The target is the C-terminal part of a possible streptomycin 6-kinase from Actinomycetes, and the site poses a problem of shape. It is a largely helical surface of aromatic and aliphatic side chains with few polar anchors, so an antibody Fv must cover uneven, greasy ground closely enough to exclude water. Nothing here is measured: every structure and outcome comes from a predictive model.

Target: MIDPKPYVGDPTYDVLQHMLDHVDRLAADPVGFASRIAGLLGLDRERLRLWLFARCVEGSIDQPRLWHIAAMLHL

Starting design: VH: QVQLVQSGAEVKKPGASVKVSCETSGYTFTNYAISWVRQAPGHGLEWMGWIYPLIGFTNYAQKLQGRVTMTTDTSTSTAYMELRSLRSDDTAVYYCARQDGPNIKDSYWGQGTLVTVSS VL: DIQMTQSPSSVSASVGDRVTITCRASQGISNYLAWFQHKPGKAPKLLIYAASNLASGVPSRFSGSGSGTDFTLTISSLQPEDFATYYCQQGYDPRSTFGQGTRLEIK

Binder residues carry H: (heavy) or L: (light), and target residues have no prefix. Numbering is sequential along each chain.

The first mutant is H:N31P/H:F57W/H:G101F. H:Asn31 rests on Leu50, H:Phe57 covers Val57 and Ile61, and H:Gly101 grazes His74. Predicted binding is much weaker, and the starting design stays. The model cannot place this mutant reliably, leaving no contacts to explain the loss.

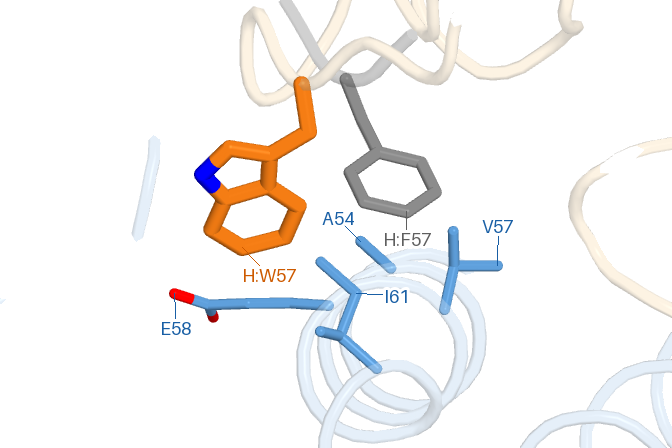
H:F57W beside Ala54, Val57, Glu58 and Ile61, with the old side chain gray, the new one orange and target residues blue. Throughout, dashed lines are the polar contacts of just the one model drawn; the discussion ignores those that don't recur across predictions.

In H:Y32L/H:P102W, the tyrosine being replaced lies against Leu75, and the CDR-H3 proline against Trp67, Ala70 and Ala71. The pair comes out behind in the prediction. Its placement is uncertain; tryptophan may be too bulky for the proline's niche, though either change could be responsible.

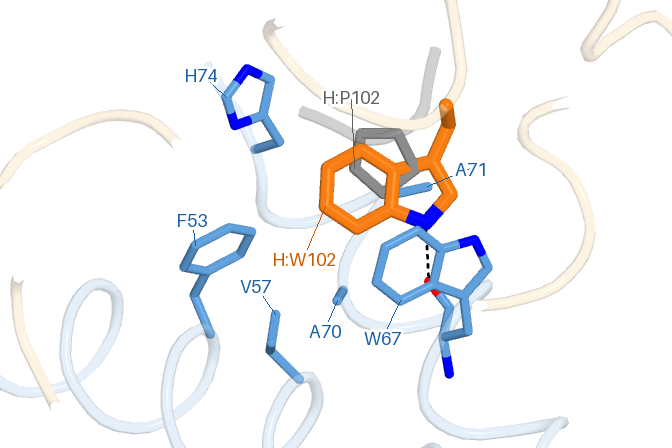
H:P102W with Phe53, Trp67, Ala70 and Ala71.

H:N31P/H:F57W/H:N103I revisits the positions touching Leu50, Val57 and Ile61, and replaces an asparagine that brushes Ala71 and His74. Predicted affinity increases, making this the best design so far. H:Pro31 meets Ile2, H:Trp57 adds Trp67 to the phenylalanine's partners, and the backbone of H:Ile103 hydrogen-bonds to His74. The broader indole plausibly buries more nonpolar surface, but no change can be credited alone.

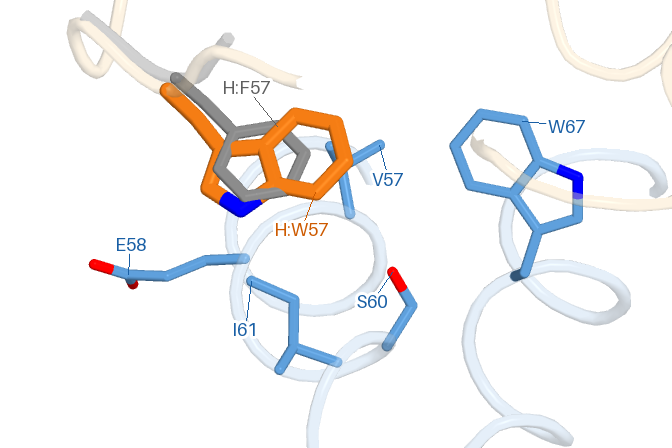
H:F57W with Val57, Ile61 and Trp67.

H:Y52V/L:Y92W alters two tyrosines: H:Tyr52 contacts Phe53 and Val57, while L:Tyr92 leans on His68 and hydrogen-bonds to Trp67 through its backbone. This mutant is predicted to bind more weakly. L:Trp92 keeps both interactions and H:Ile103 picks up Leu75, but H:Val52 scarcely reaches Val57 and loses Phe53. The shortened side chain is the likelier culprit.

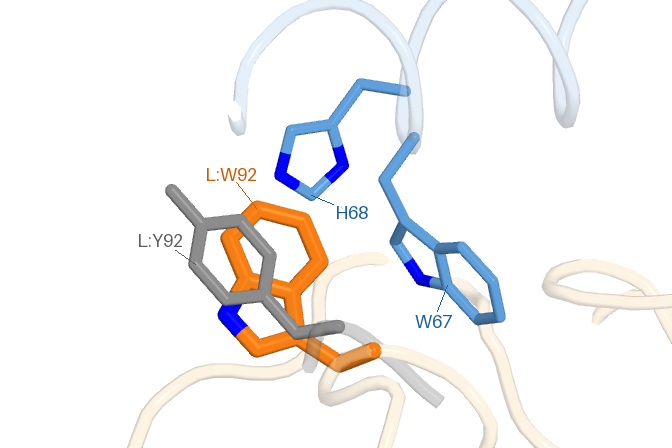
L:Y92W next to Trp67 and His68.

Next comes H:P102A/L:Y32F/L:D93E. H:Pro102 nestles among Phe53, Trp67, Ala70 and Ala71; L:Tyr32 touches His68 and Ala71 and hydrogen-bonds to the histidine; L:Asp93 skims Trp67. Predicted affinity decreases. Alanine retains only Trp67, L:Phe32 only its packing on His68, and L:Glu93 stays marginal. H:Asp100 gains a hydrogen bond to His74, and the L:Tyr92 backbone bond shifts from Trp67 to His68. Losing the proline ring and the tyrosine hydroxyl may both matter.

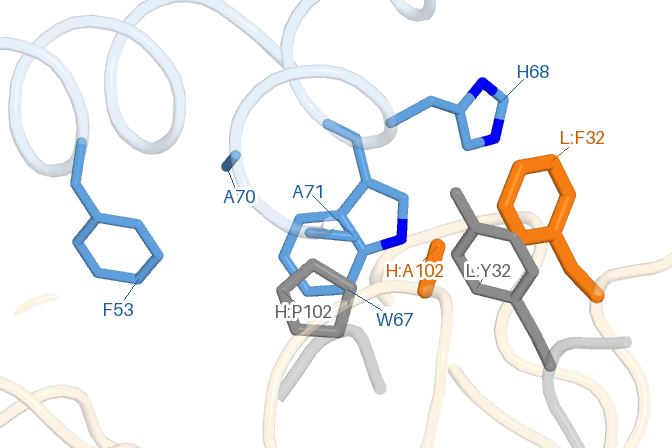
H:P102A/L:Y32F with Phe53, Trp67, His68, Ala70 and Ala71.

L:Y92L alone replaces the ring against His68, on the residue whose backbone bonds to Trp67. The mutant is far less likely to bind, by the model, and has no dependable pose. Leucine offers the same backbone and tryptophan preserved the contacts, so a flat aromatic side chain probably holds this part of CDR-L3 in place.

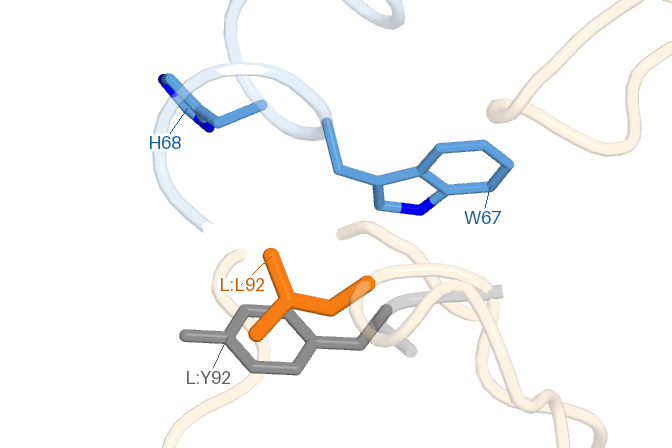
L:Y92L beside Trp67 and His68.

H:T30S removes a methyl group from a threonine in faint contact with Ile2. Predicted binding is essentially unchanged, and threonine stays. Serine makes no lasting contact, suggesting there was little to lose.

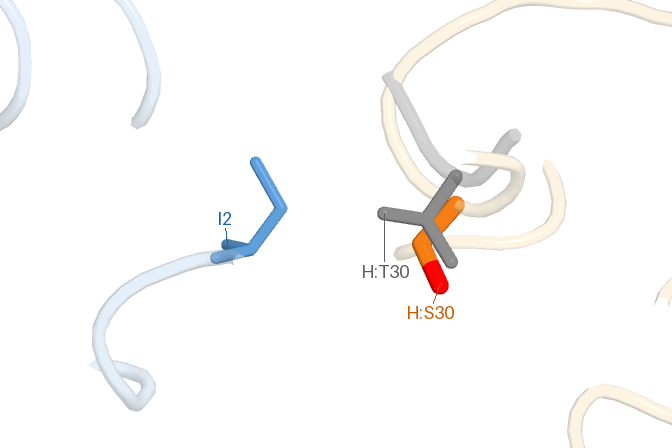
H:T30S near Ile2.

H:T30Q/L:D93R changes two residues that only graze the target, at Ile2 and Trp67 respectively. It comes out ahead in the prediction, and both changes are kept. The longer glutamine now rests on Ile2, which may help. L:Arg93 remains peripheral, so the contacts reveal nothing about the charge reversal.

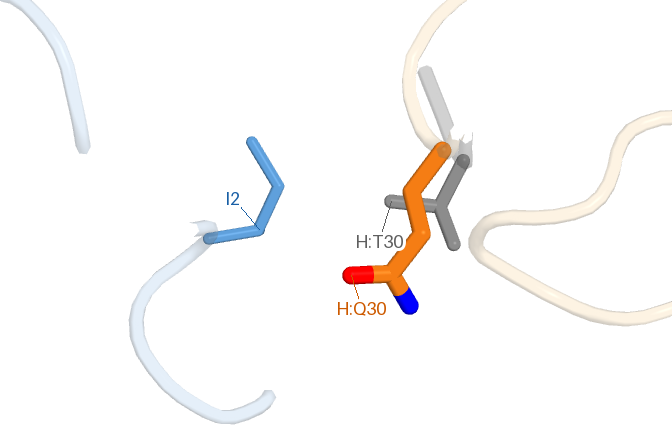
H:T30Q near Ile2.

H:T28P/H:P102G replaces a threonine lying on Ile2 and the proline among Phe53, Trp67, Ala70 and Ala71. Predicted affinity decreases sharply, and the model finds no convincing placement. Glycine would empty the niche and loosen CDR-H3, although the new proline could also distort CDR-H1.

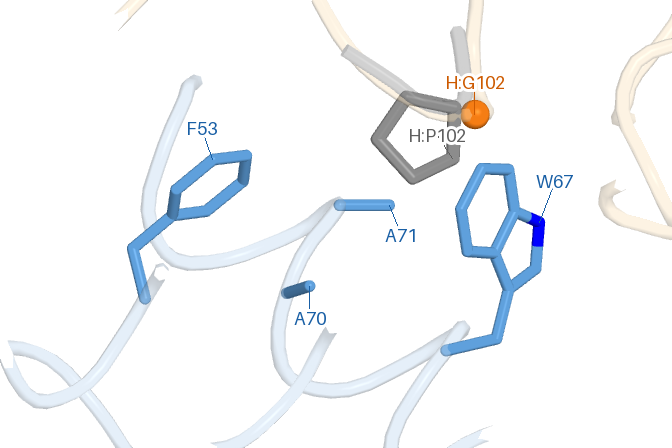
H:P102G with Phe53, Trp67, Ala70 and Ala71.

In H:I55K/L:P94Y, the original isoleucine touches Ala54 and Glu58, and the proline touches Trp67. The mutant falls far behind in the prediction, without a settled pose. Lysine might pair with Glu58, but it brings charge to a largely nonpolar patch, and tyrosine may crowd Trp67. Their effects cannot be separated.

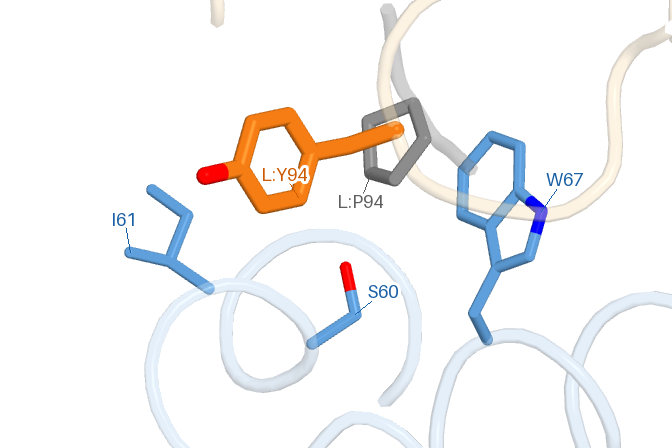
L:P94Y, laid onto the earlier design's pose, with Ser60, Ile61 and Trp67.

H:D100T/L:Y32T changes an aspartate whose backbone hydrogen-bonds to His74 and the tyrosine that engages His68 and Ala71. Predicted binding is much weaker. H:Thr100 meets Phe53, H:Pro31 reaches Leu50, and H:Lys105 bonds to the His74 backbone, but L:Thr32 loses touch with the target. The new contacts apparently cannot make up for those lost at the histidines.

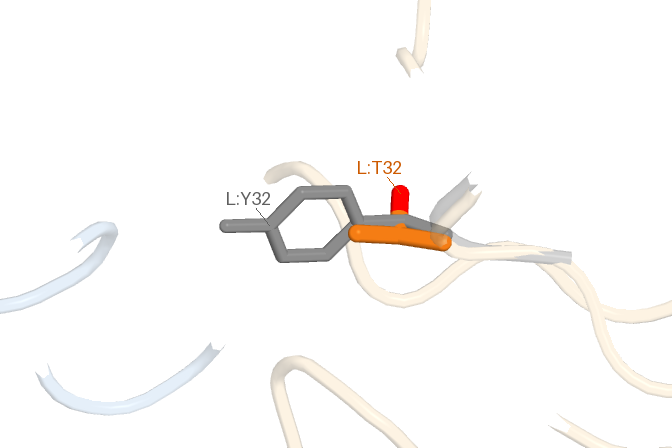
L:Y32T, with the old binder laid onto the new pose and no target residue close enough to draw.

H:Y32F removes the hydroxyl from the heavy-chain tyrosine now resting on His74. Predicted affinity holds about level, so tyrosine is retained. Phenylalanine just brushes Leu75, implying that neither the hydroxyl nor this His74 contact contributes much.

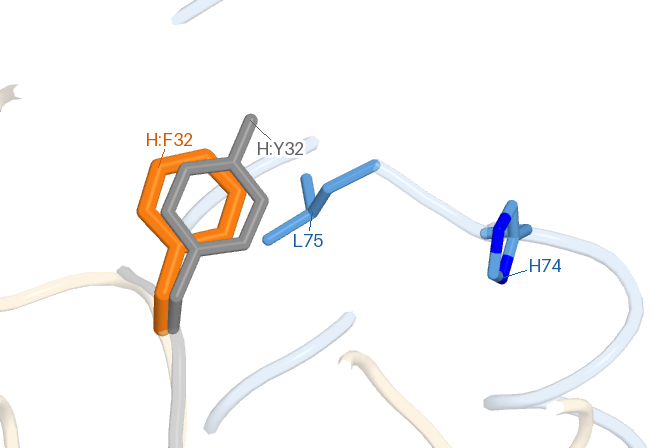
H:Y32F near His74 and Leu75.

H:P102F/L:Y92L swaps the proline facing Phe53, Trp67, Ala70 and Ala71, along with the tyrosine at Trp67 and His68. It is predicted to bind far more weakly and cannot be placed with confidence. L:Y92L alone had a similarly large effect, so little can be inferred about the phenylalanine.

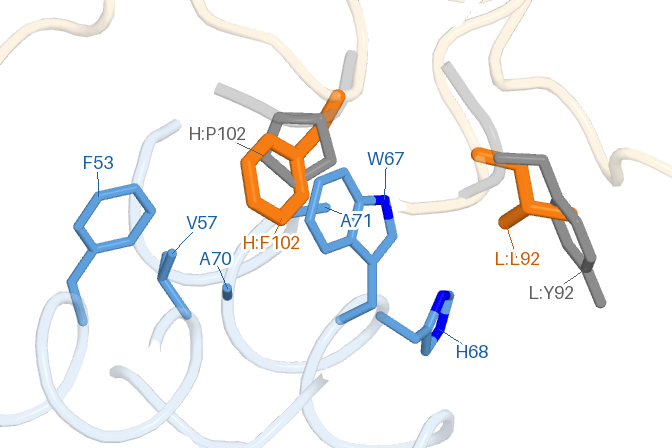
H:P102F/L:Y92L with Phe53, Trp67, His68, Ala70 and Ala71.

H:G101F returns by itself, at a glycine in slight contact with Phe53 and His74. The mutant is predicted to bind more tightly and becomes the best design so far. The ring settles against Val57 and Trp67, probably filling a nonpolar gap, which seems to outweigh the loss of H:Tyr52's contact with Val57 and H:Asp100's backbone bond to His74. The first mutant also carried this change but lacked H:Ile103, H:Gln30 and L:Arg93, so its value appears to depend on context.

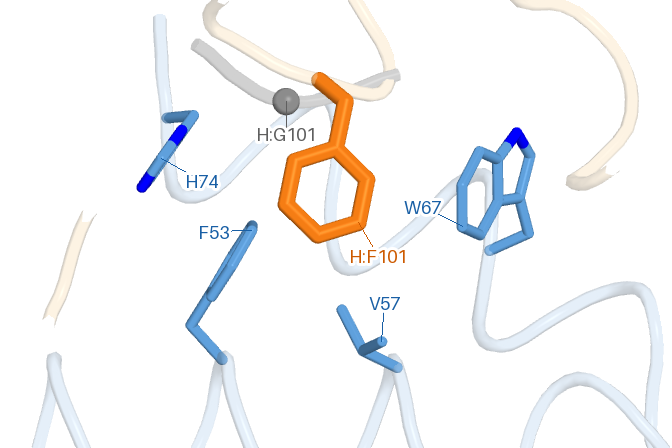
H:G101F with Phe53, Val57, Trp67 and His74.

H:Q99V/L:G91T replaces a glutamine with no persistent target contact and a glycine whose backbone bonds to Trp67. Predicted binding is stronger, and both changes carry forward. H:Val99 stays off the target and L:Thr91 keeps the bond, while L:Pro94 gains Ile61 and H:Gln30 releases Ile2. Any benefit is probably indirect, perhaps from β-branched residues steadying the loops.

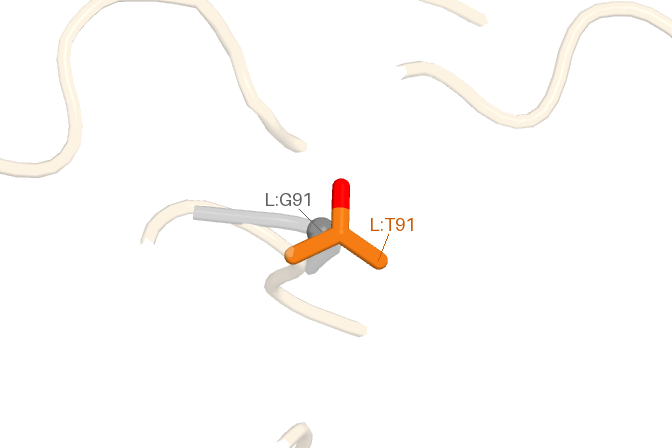
L:G91T, with no target residue close enough to draw.

In H:W50F/H:D100N/H:F101L, the tryptophan being changed touches Trp67, the aspartate rests on and hydrogen-bonds to His74, and the phenylalanine spans Phe53, Val57 and Trp67. The mutant is less likely to bind, by the model. H:Phe50 keeps Trp67, but H:Leu101 holds only that residue and H:Asn100 merely grazes Leu75. H:Ile55 also slips from Trp51 and Ala54, and L:Pro94 from Ile61. Smaller hydrophobes and the lost hydrogen bond plausibly loosen the whole fit.

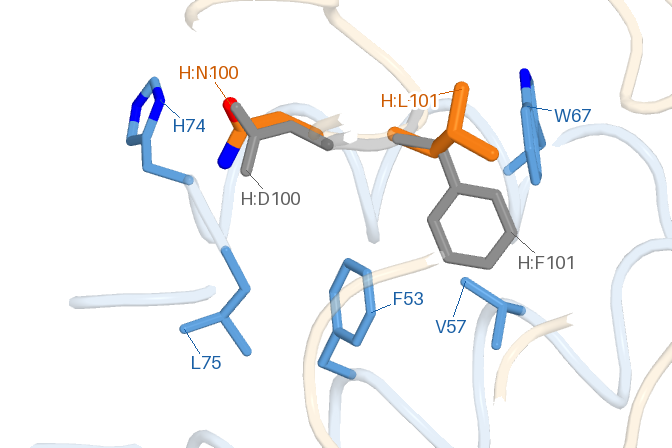
H:F101L/H:D100N with Phe53, Val57, Trp67, His74 and Leu75.

The best design overall carries H:T30Q/H:N31P/H:F57W/H:Q99V/H:G101F/H:N103I/L:G91T/L:D93R. It comes out far ahead of the start in the prediction, with a confidently modelled interface.

Final design: VH: QVQLVQSGAEVKKPGASVKVSCETSGYTFQPYAISWVRQAPGHGLEWMGWIYPLIGWTNYAQKLQGRVTMTTDTSTSTAYMELRSLRSDDTAVYYCARVDFPIIKDSYWGQGTLVTVSS VL: DIQMTQSPSSVSASVGDRVTITCRASQGISNYLAWFQHKPGKAPKLLIYAASNLASGVPSRFSGSGSGTDFTLTISSLQPEDFATYYCQQTYRPRSTFGQGTRLEIK

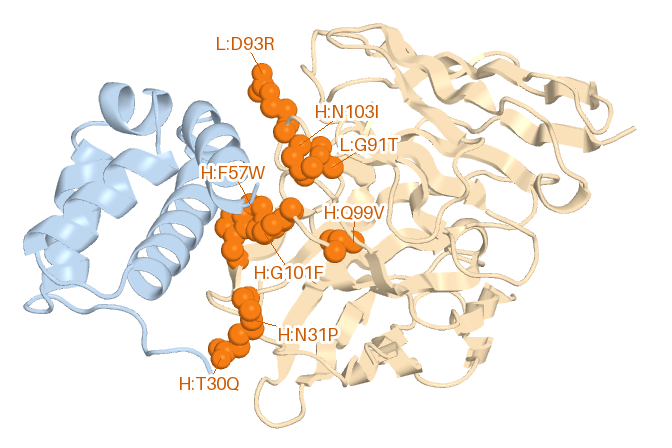
The final complex, with the target pale blue, the binder pale orange and side chains that differ from the start as orange spheres.

The predictions favor a binder that encloses Trp67 and covers the neighboring Phe53, Val57 and Ile61. Aromatic rings at H:50, H:52, H:57 and H:101 do this together with compact prolines at H:102 and L:94, while the backbones of L:91 and L:92 supply hydrogen bonds. H:Leu54 and H:Ile55 extend the nonpolar cover toward Leu50, Trp51 and Ala54. The histidines suit more specific partners: tyrosine at L:32 and an aromatic ring at L:92 for His68, and aspartate at H:100 for His74. Small changes at H:30 and H:32, on the rim, are tolerated.

The clearest thing to avoid is leucine at L:92. The predictions also discourage shrinking the central aromatics or replacing H:Pro102, L:Tyr32, H:Ile55 or L:Pro94, though that evidence comes only from combined changes. The best-supported single gain is phenylalanine at H:101, and even that is favored only with the right surrounding residues.